Engineer: The target is a YgiT-type zinc finger protein from Chloroflexota: MNEHVCRTCGGPLEAQRVTRLQQYAGHWYLIENVPALVCRQCGEQYFTPDAHDLVVDLVSGGGEPVRTEMVAVYDAERSST

The starting binder is a nanobody: QVQLVESGGGLVRTGGSLRLSCAASGSISSRVLTKWYRQAPGLQREWIATIFSTGGTRYASSVEGRFTGSRENEETVYLYLNNLEPEDTAVYYCEVVDIDREEPYWGQGTQVTVSS

Predicted structure:
Amino acid sequence: MNEHVCRTCGGPLEAQRVTRLQQYAGHWYLIENVPALVCRQCGEQYFTPDAHDLVVDLVSGGGEPVRTEMVAVYDAERSST
Amino acid sequence: QVQLVESGGGLVRTGGSLRLSCAASGSISSRVLTKWYRQAPGLQREWIATIFSTGGTRYASSVEGRFTGSRENEETVYLYLNNLEPEDTAVYYCEVVDIDREEPYWGQGTQVTVSS
């Protein structure tokens, strides 16, 4: 694959830092400032294998989280009152 | 099933050096992270280093510049501990994380003791 053009729209890719939501071992994590290539036309995001491996390292305990957040969980099958 | 064995610990004087090894046996993926942790008595286990499958490394700030990790092959990783201080005294553990399976494996630990 050509890493310099967007696979979705053919637009140019720009290196950026993005926030990624990652599920690991049954838990959800937010990872800020992950390196990505982002299409300037459509916004599609692309991550290298190195960026993915970094995300896995972090969520598997490679350092301390900067903060934790409370997350509301809803069940779409739960009847309302 | 994967078994991990840490080795290379021992007693060393302040300023000394050791080489720890983490050896894996069994079926192991080519895409793994090898991570080093340490735990001093009464403290929580502390992450100190990650060696990626590509040989890249990442370190906790407490050891950066003094500790160096390297990958020998898919089964064996080393951690070089240099300029050791008494606060580095701990049991050192390796963990192998299979990136594709999210399946961590741990060793039993090797003791490092740094005397003043």

Where do they meet?

Analyst: Mainly along the target's helical stretch from P49 to S60, which carries the acidic D53 and D57. The site also includes the loop G61 to G63 and strand residues R20, Q22 and Y24. Numbering is sequential along each chain, with no antibody scheme. All structures and outcomes here are computed predictions, not measurements.

Engineer: Call the best design so far the parent sequence. What does V97P in the binder's CDR3 do?

Analyst: The modelled interface is about as good as before. Valine only grazes target Y24, V56 and S60, while proline rests against the latter two. Binder E102 loses its contacts with target Y24 and A25, so gains and losses may cancel. The mutation is not kept.

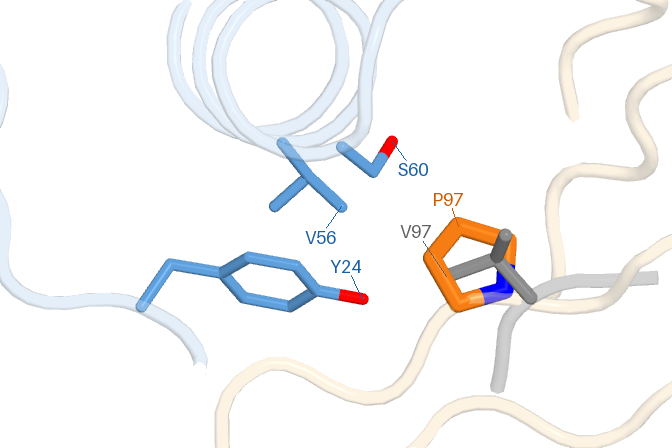
V97P near target Y24, V56 and S60, with the old side chain gray, the new one orange and target residues blue. These views use one predicted model apiece and draw its polar contacts as dashes; the text counts only contacts that most of the models share.

Engineer: And R31Y in CDR1?

Analyst: It is expected to hurt. Tyrosine lies against target H52 but gives up arginine's salt bridge to target D53. Binder S53 gains hydrogen bonds to that aspartate, while framework W47 leaves the target's glycine loop. Either loss could contribute.

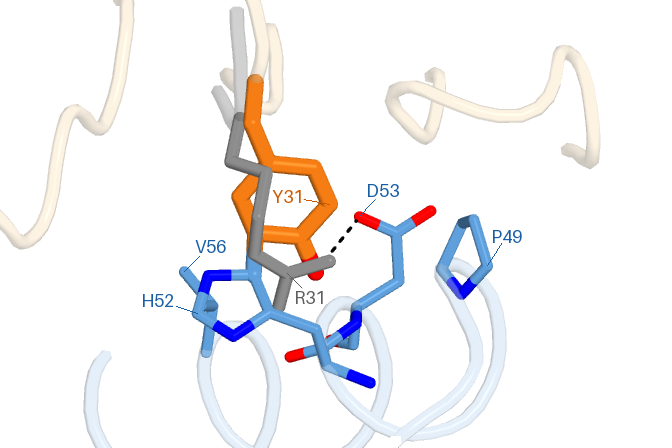
R31Y near target H52 and D53, with the old binder superimposed on the new pose.

Engineer: What about D100E in CDR3?

Analyst: The prediction hardly moves. Neither acid makes a lasting contact with the target, which probably explains why the extra length matters little.

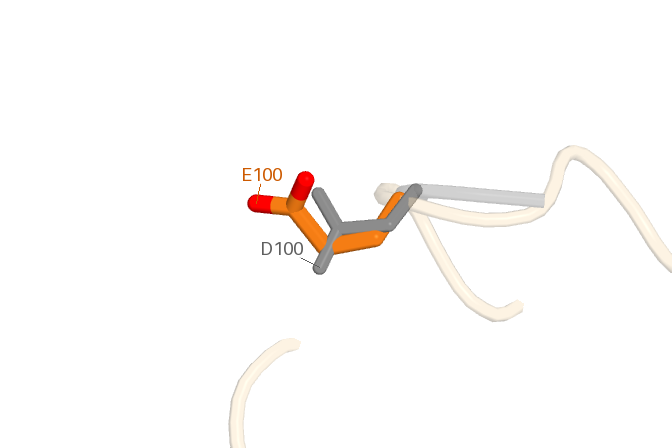
D100E, with no target residue near enough to draw.

Engineer: Suppose K35S, R58N and I99T come together, one in each CDR.

Analyst: The modelled interface deteriorates sharply, and the binder has no reliable placement. In the parent sequence, K35 and R58 both form salt bridges with target D57, and I99 leans on target D53. Removing both positive charges is a plausible cause, though this design cannot separate the mutations.

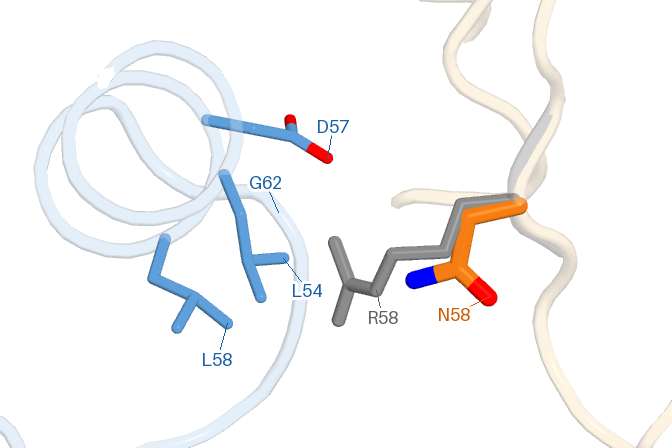
R58N, overlaid on the parent pose, near target L54, D57 and G62.

Engineer: How do L33M, T50W and R58H fare?

Analyst: Together they are expected to hurt badly. Binder L33 normally sits against target V56 and D57, and T50, in CDR2, hydrogen-bonds to D57. Tryptophan may crowd that spot, and histidine is shorter than arginine and mostly neutral. No dependable pose emerges to confirm either idea.

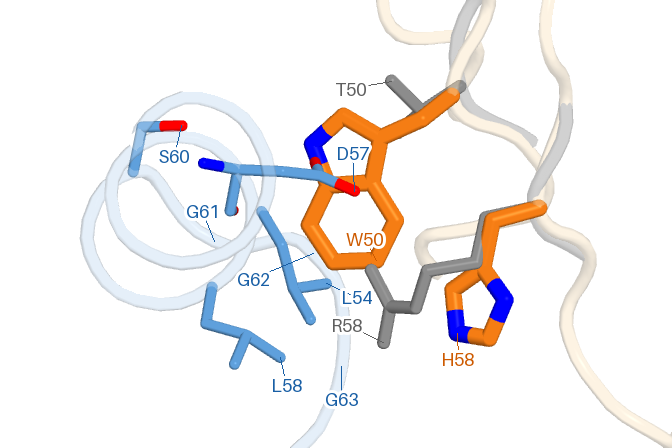
R58H and T50W, overlaid on the parent pose, near target L54, D57 and G62.

Engineer: What happens with R31G, E95K and E102D?

Analyst: The modelled interface holds roughly level. Glycine drops the salt bridge to target D53, binder position 95 still just brushes target S60, and the shorter D102 loses target Y24. Binder S53 gains hydrogen bonds to D53, perhaps compensating. W47 again leaves the glycine loop, so the losses shared with R31Y cannot alone explain that setback. The parent sequence stays.

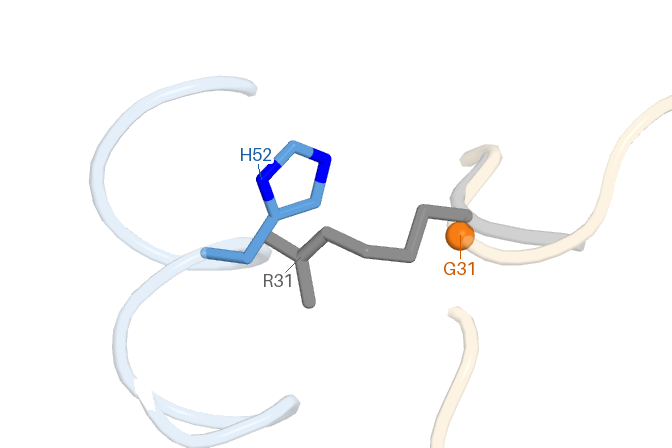
R31G near target H52, with the old binder superimposed on the new pose.

Engineer: And T50A alone?

Analyst: The modelled interface deteriorates, and the pose becomes uncertain. Alanine lacks the hydroxyl that threonine offers target D57, suggesting that this small polar contact helps seat the binder.

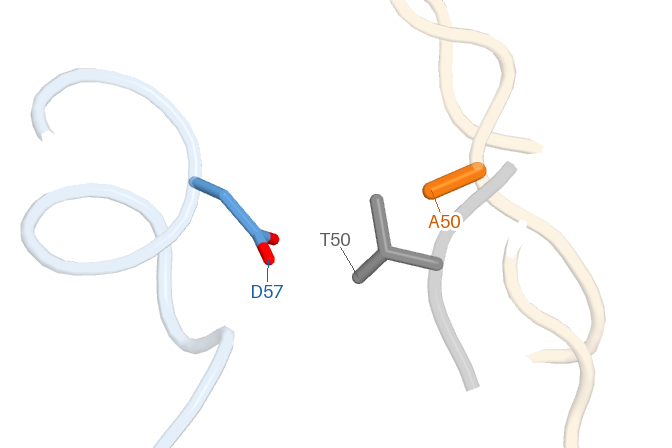
T50A beside target D57.

Engineer: What does K35N do?

Analyst: It is expected to hurt greatly. Besides pairing with target D57, lysine hydrogen-bonds to the backbone of D57 and S60 and to the S60 side chain. Short, neutral asparagine probably cannot replace that network, and no convincing placement remains.

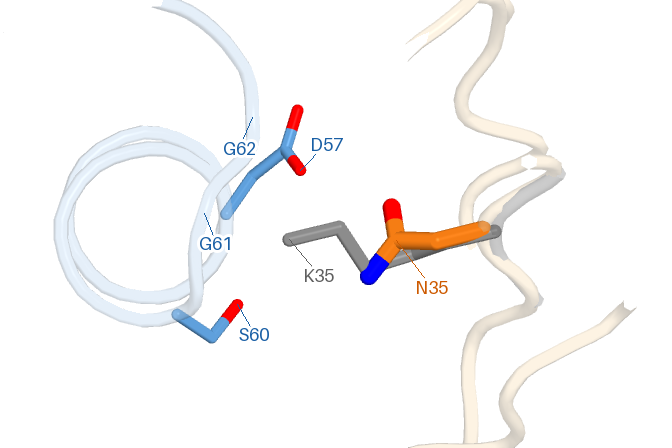
K35N, overlaid on the parent pose, near target D57 and S60.

Engineer: How about R58P in CDR2?

Analyst: That is expected to hurt. Arginine lies along target L54, pairs with D57 and hydrogen-bonds to the G62 backbone. Proline keeps no consistent contact, and the binder shifts, also losing the salt bridge between its R31 and target D53.

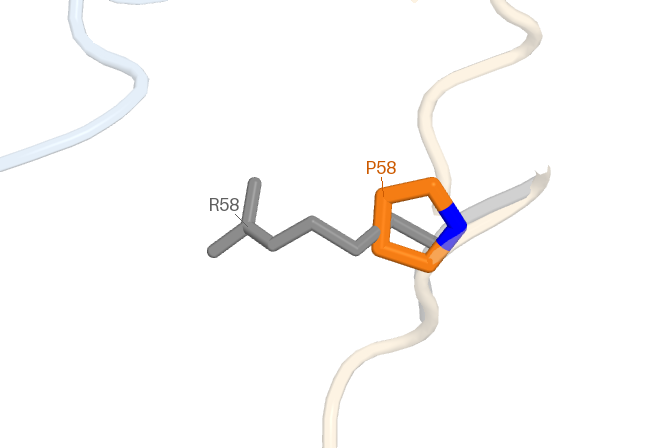
R58P, with the old binder superimposed on the new pose and no target residue near enough to draw.

Engineer: Take L33P, T50Y and R58Y together.

Analyst: The modelled interface deteriorates severely, with no trustworthy pose. All three original residues touch target D57. Proline could distort CDR1, and two tyrosines add bulk without positive charge, but the blame cannot be apportioned.

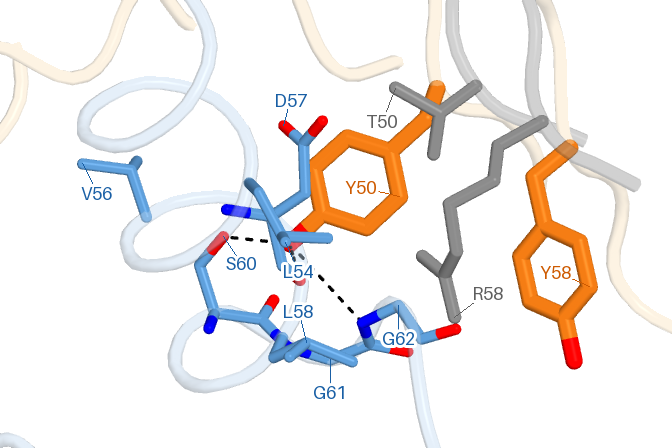
T50Y and R58Y near target L54, D57 and G62.

Engineer: What about L33Y by itself?

Analyst: It is expected to hurt a great deal. Leucine fits against V56 and D57 on the target helix, where a larger, rigid ring may lack room. That is an inference, since the variant's placement is unresolved.

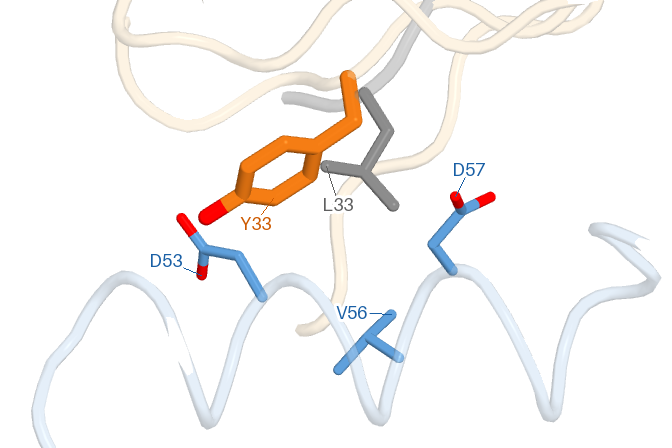
L33Y, overlaid on the parent pose, near target D53, V56 and D57.

Engineer: And R58E?

Analyst: The modelled interface deteriorates steeply, and the binder finds no settled position. A negative charge replaces a positive partner of target D57, probably turning attraction into repulsion.

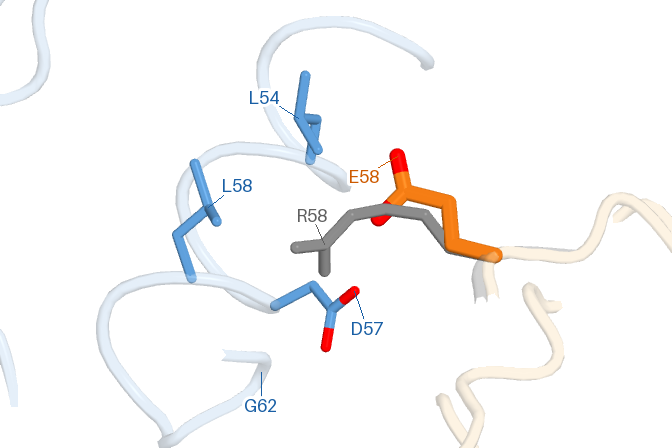
R58E, overlaid on the parent pose, near target L54, D57 and G62.

Engineer: What does R58L give?

Analyst: This design is also expected to hurt badly, and its pose is unreliable. Leucine could in principle cover target L54, but it offers neither the salt bridge to D57 nor the hydrogen bond to G62. Hydrophobic contact alone seems insufficient here.

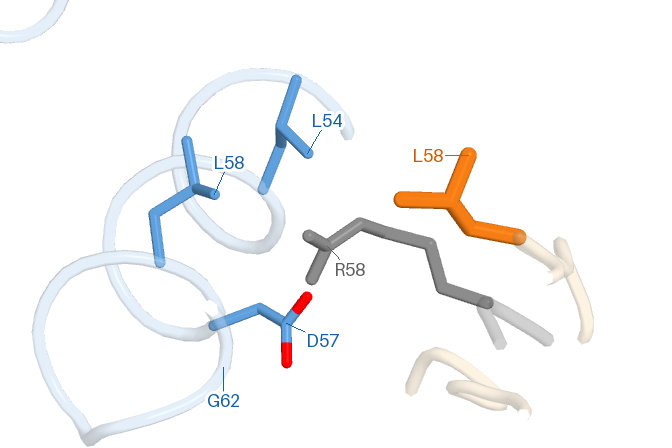
R58L near target L54, D57 and G62.

Engineer: How do I99V, D100E and E102Y in CDR3 compare?

Analyst: The modelled interface improves, and this design becomes the parent sequence. Where isoleucine meets only target D53, V99 nestles against H52, D53 and V56, and its backbone hydrogen-bonds to H52. Y102 gives up glutamate's hydrogen bond to the target A25 backbone for one to Q22, keeps Y24 and adds H52 and V56. Its ring plausibly suits this partly aromatic patch between strand and helix. E100 still has no stable contact and changes little alone, so the gain probably comes from V99, Y102 or both.

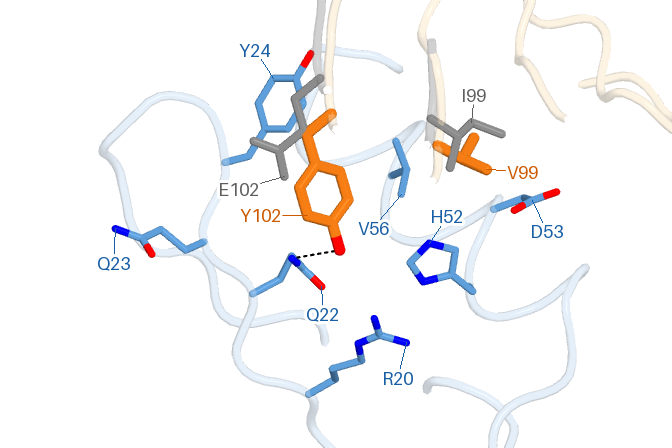
E102Y and I99V near target Q22, Y24, H52, D53 and V56.

Engineer: On that parent sequence, what does K35R do?

Analyst: It is expected to hurt. Arginine keeps the salt bridge to target D57 and the hydrogen bonds to S60, and touches G61, but loses the bond to the D57 backbone. Binder Y37, W47 and R58 lose contacts with target S60, G61 and L54 respectively. The charge is unchanged, so the bulkier tip may be disturbing its neighbours.

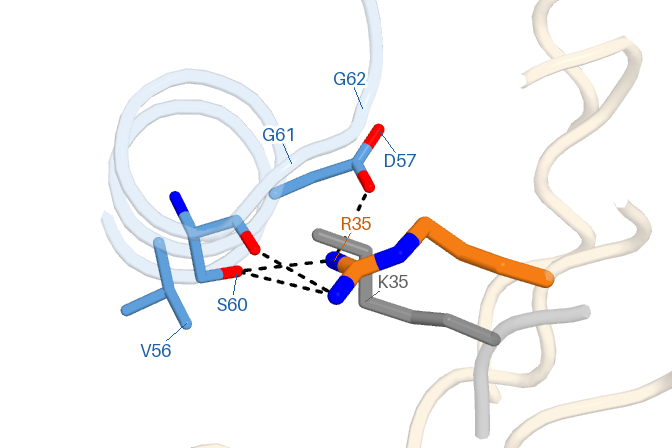
K35R near target D57, S60 and G61.

Engineer: And P104S in CDR3?

Analyst: It is expected to help, and it joins the parent sequence. Proline and serine both merely skim target Y24, so the contacts do not explain the gain.

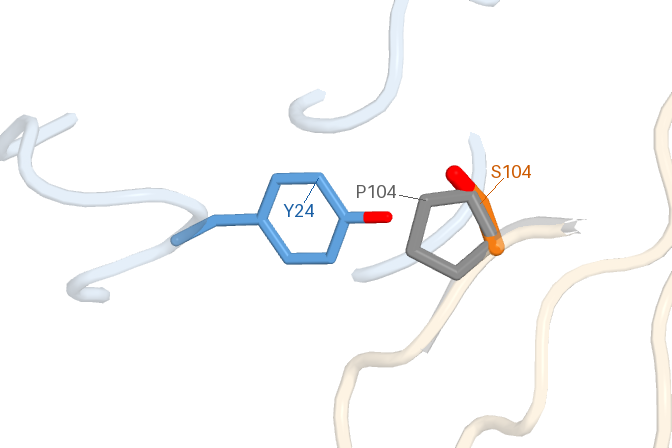
P104S near target Y24.

Engineer: What happens with K35Q?

Analyst: The modelled interface deteriorates drastically, leaving no credible pose. Glutamine can donate hydrogen bonds but has no charge to pair with target D57. Taken with asparagine and arginine, this suggests that both lysine's charge and its slim shape matter.

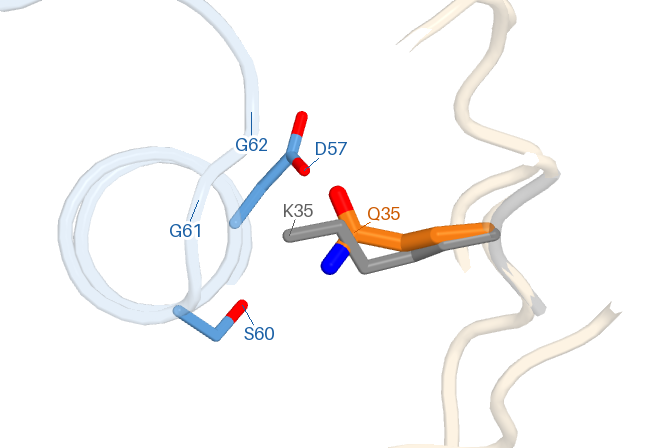
K35Q, overlaid on the parent pose, near target D57 and S60.

Engineer: Which design is best overall?

Analyst: The one carrying I99V, D100E, E102Y and P104S: QVQLVESGGGLVRTGGSLRLSCAASGSISSRVLTKWYRQAPGLQREWIATIFSTGGTRYASSVEGRFTGSRENEETVYLYLNNLEPEDTAVYYCEVVDVERYESYWGQGTQVTVSS

Its modelled interface improves greatly on the start, though that interface is predicted with only moderate confidence.

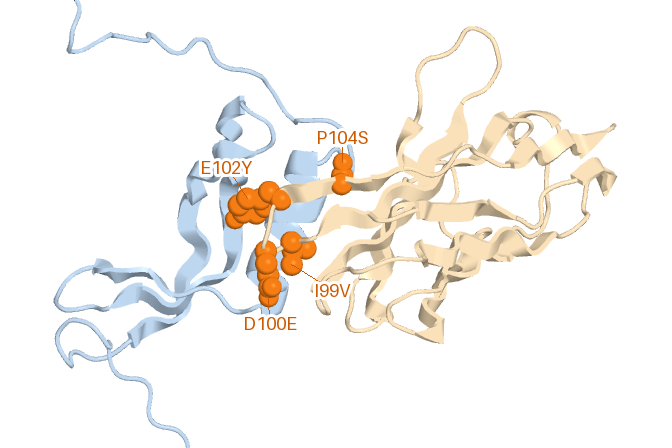
The whole final complex, with the target pale blue, the binder pale orange and side chains that differ from the start as orange spheres.

Engineer: So what does this target want from a binder?

Analyst: The predictions favor surrounding target D57 with lysine at binder position 35, arginine at 58 and threonine's small hydroxyl-bearing side chain at 50. Binder L33 and F52 supply hydrophobic contact with the helix, W47 covers the glycine loop, and Y37 hydrogen-bonds to the target S60 backbone, although those three aromatics are never varied.

In CDR3, they favor valine at 99 together with tyrosine at 102, covering target Y24, H52 and V56, plus serine at 104 for unclear reasons. Binder positions 97 and 100 tolerate the mutations tried. They argue against tyrosine at 31 or 33, alanine at 50, even arginine at 35, and especially against removing or reversing the positive charges that face target D57.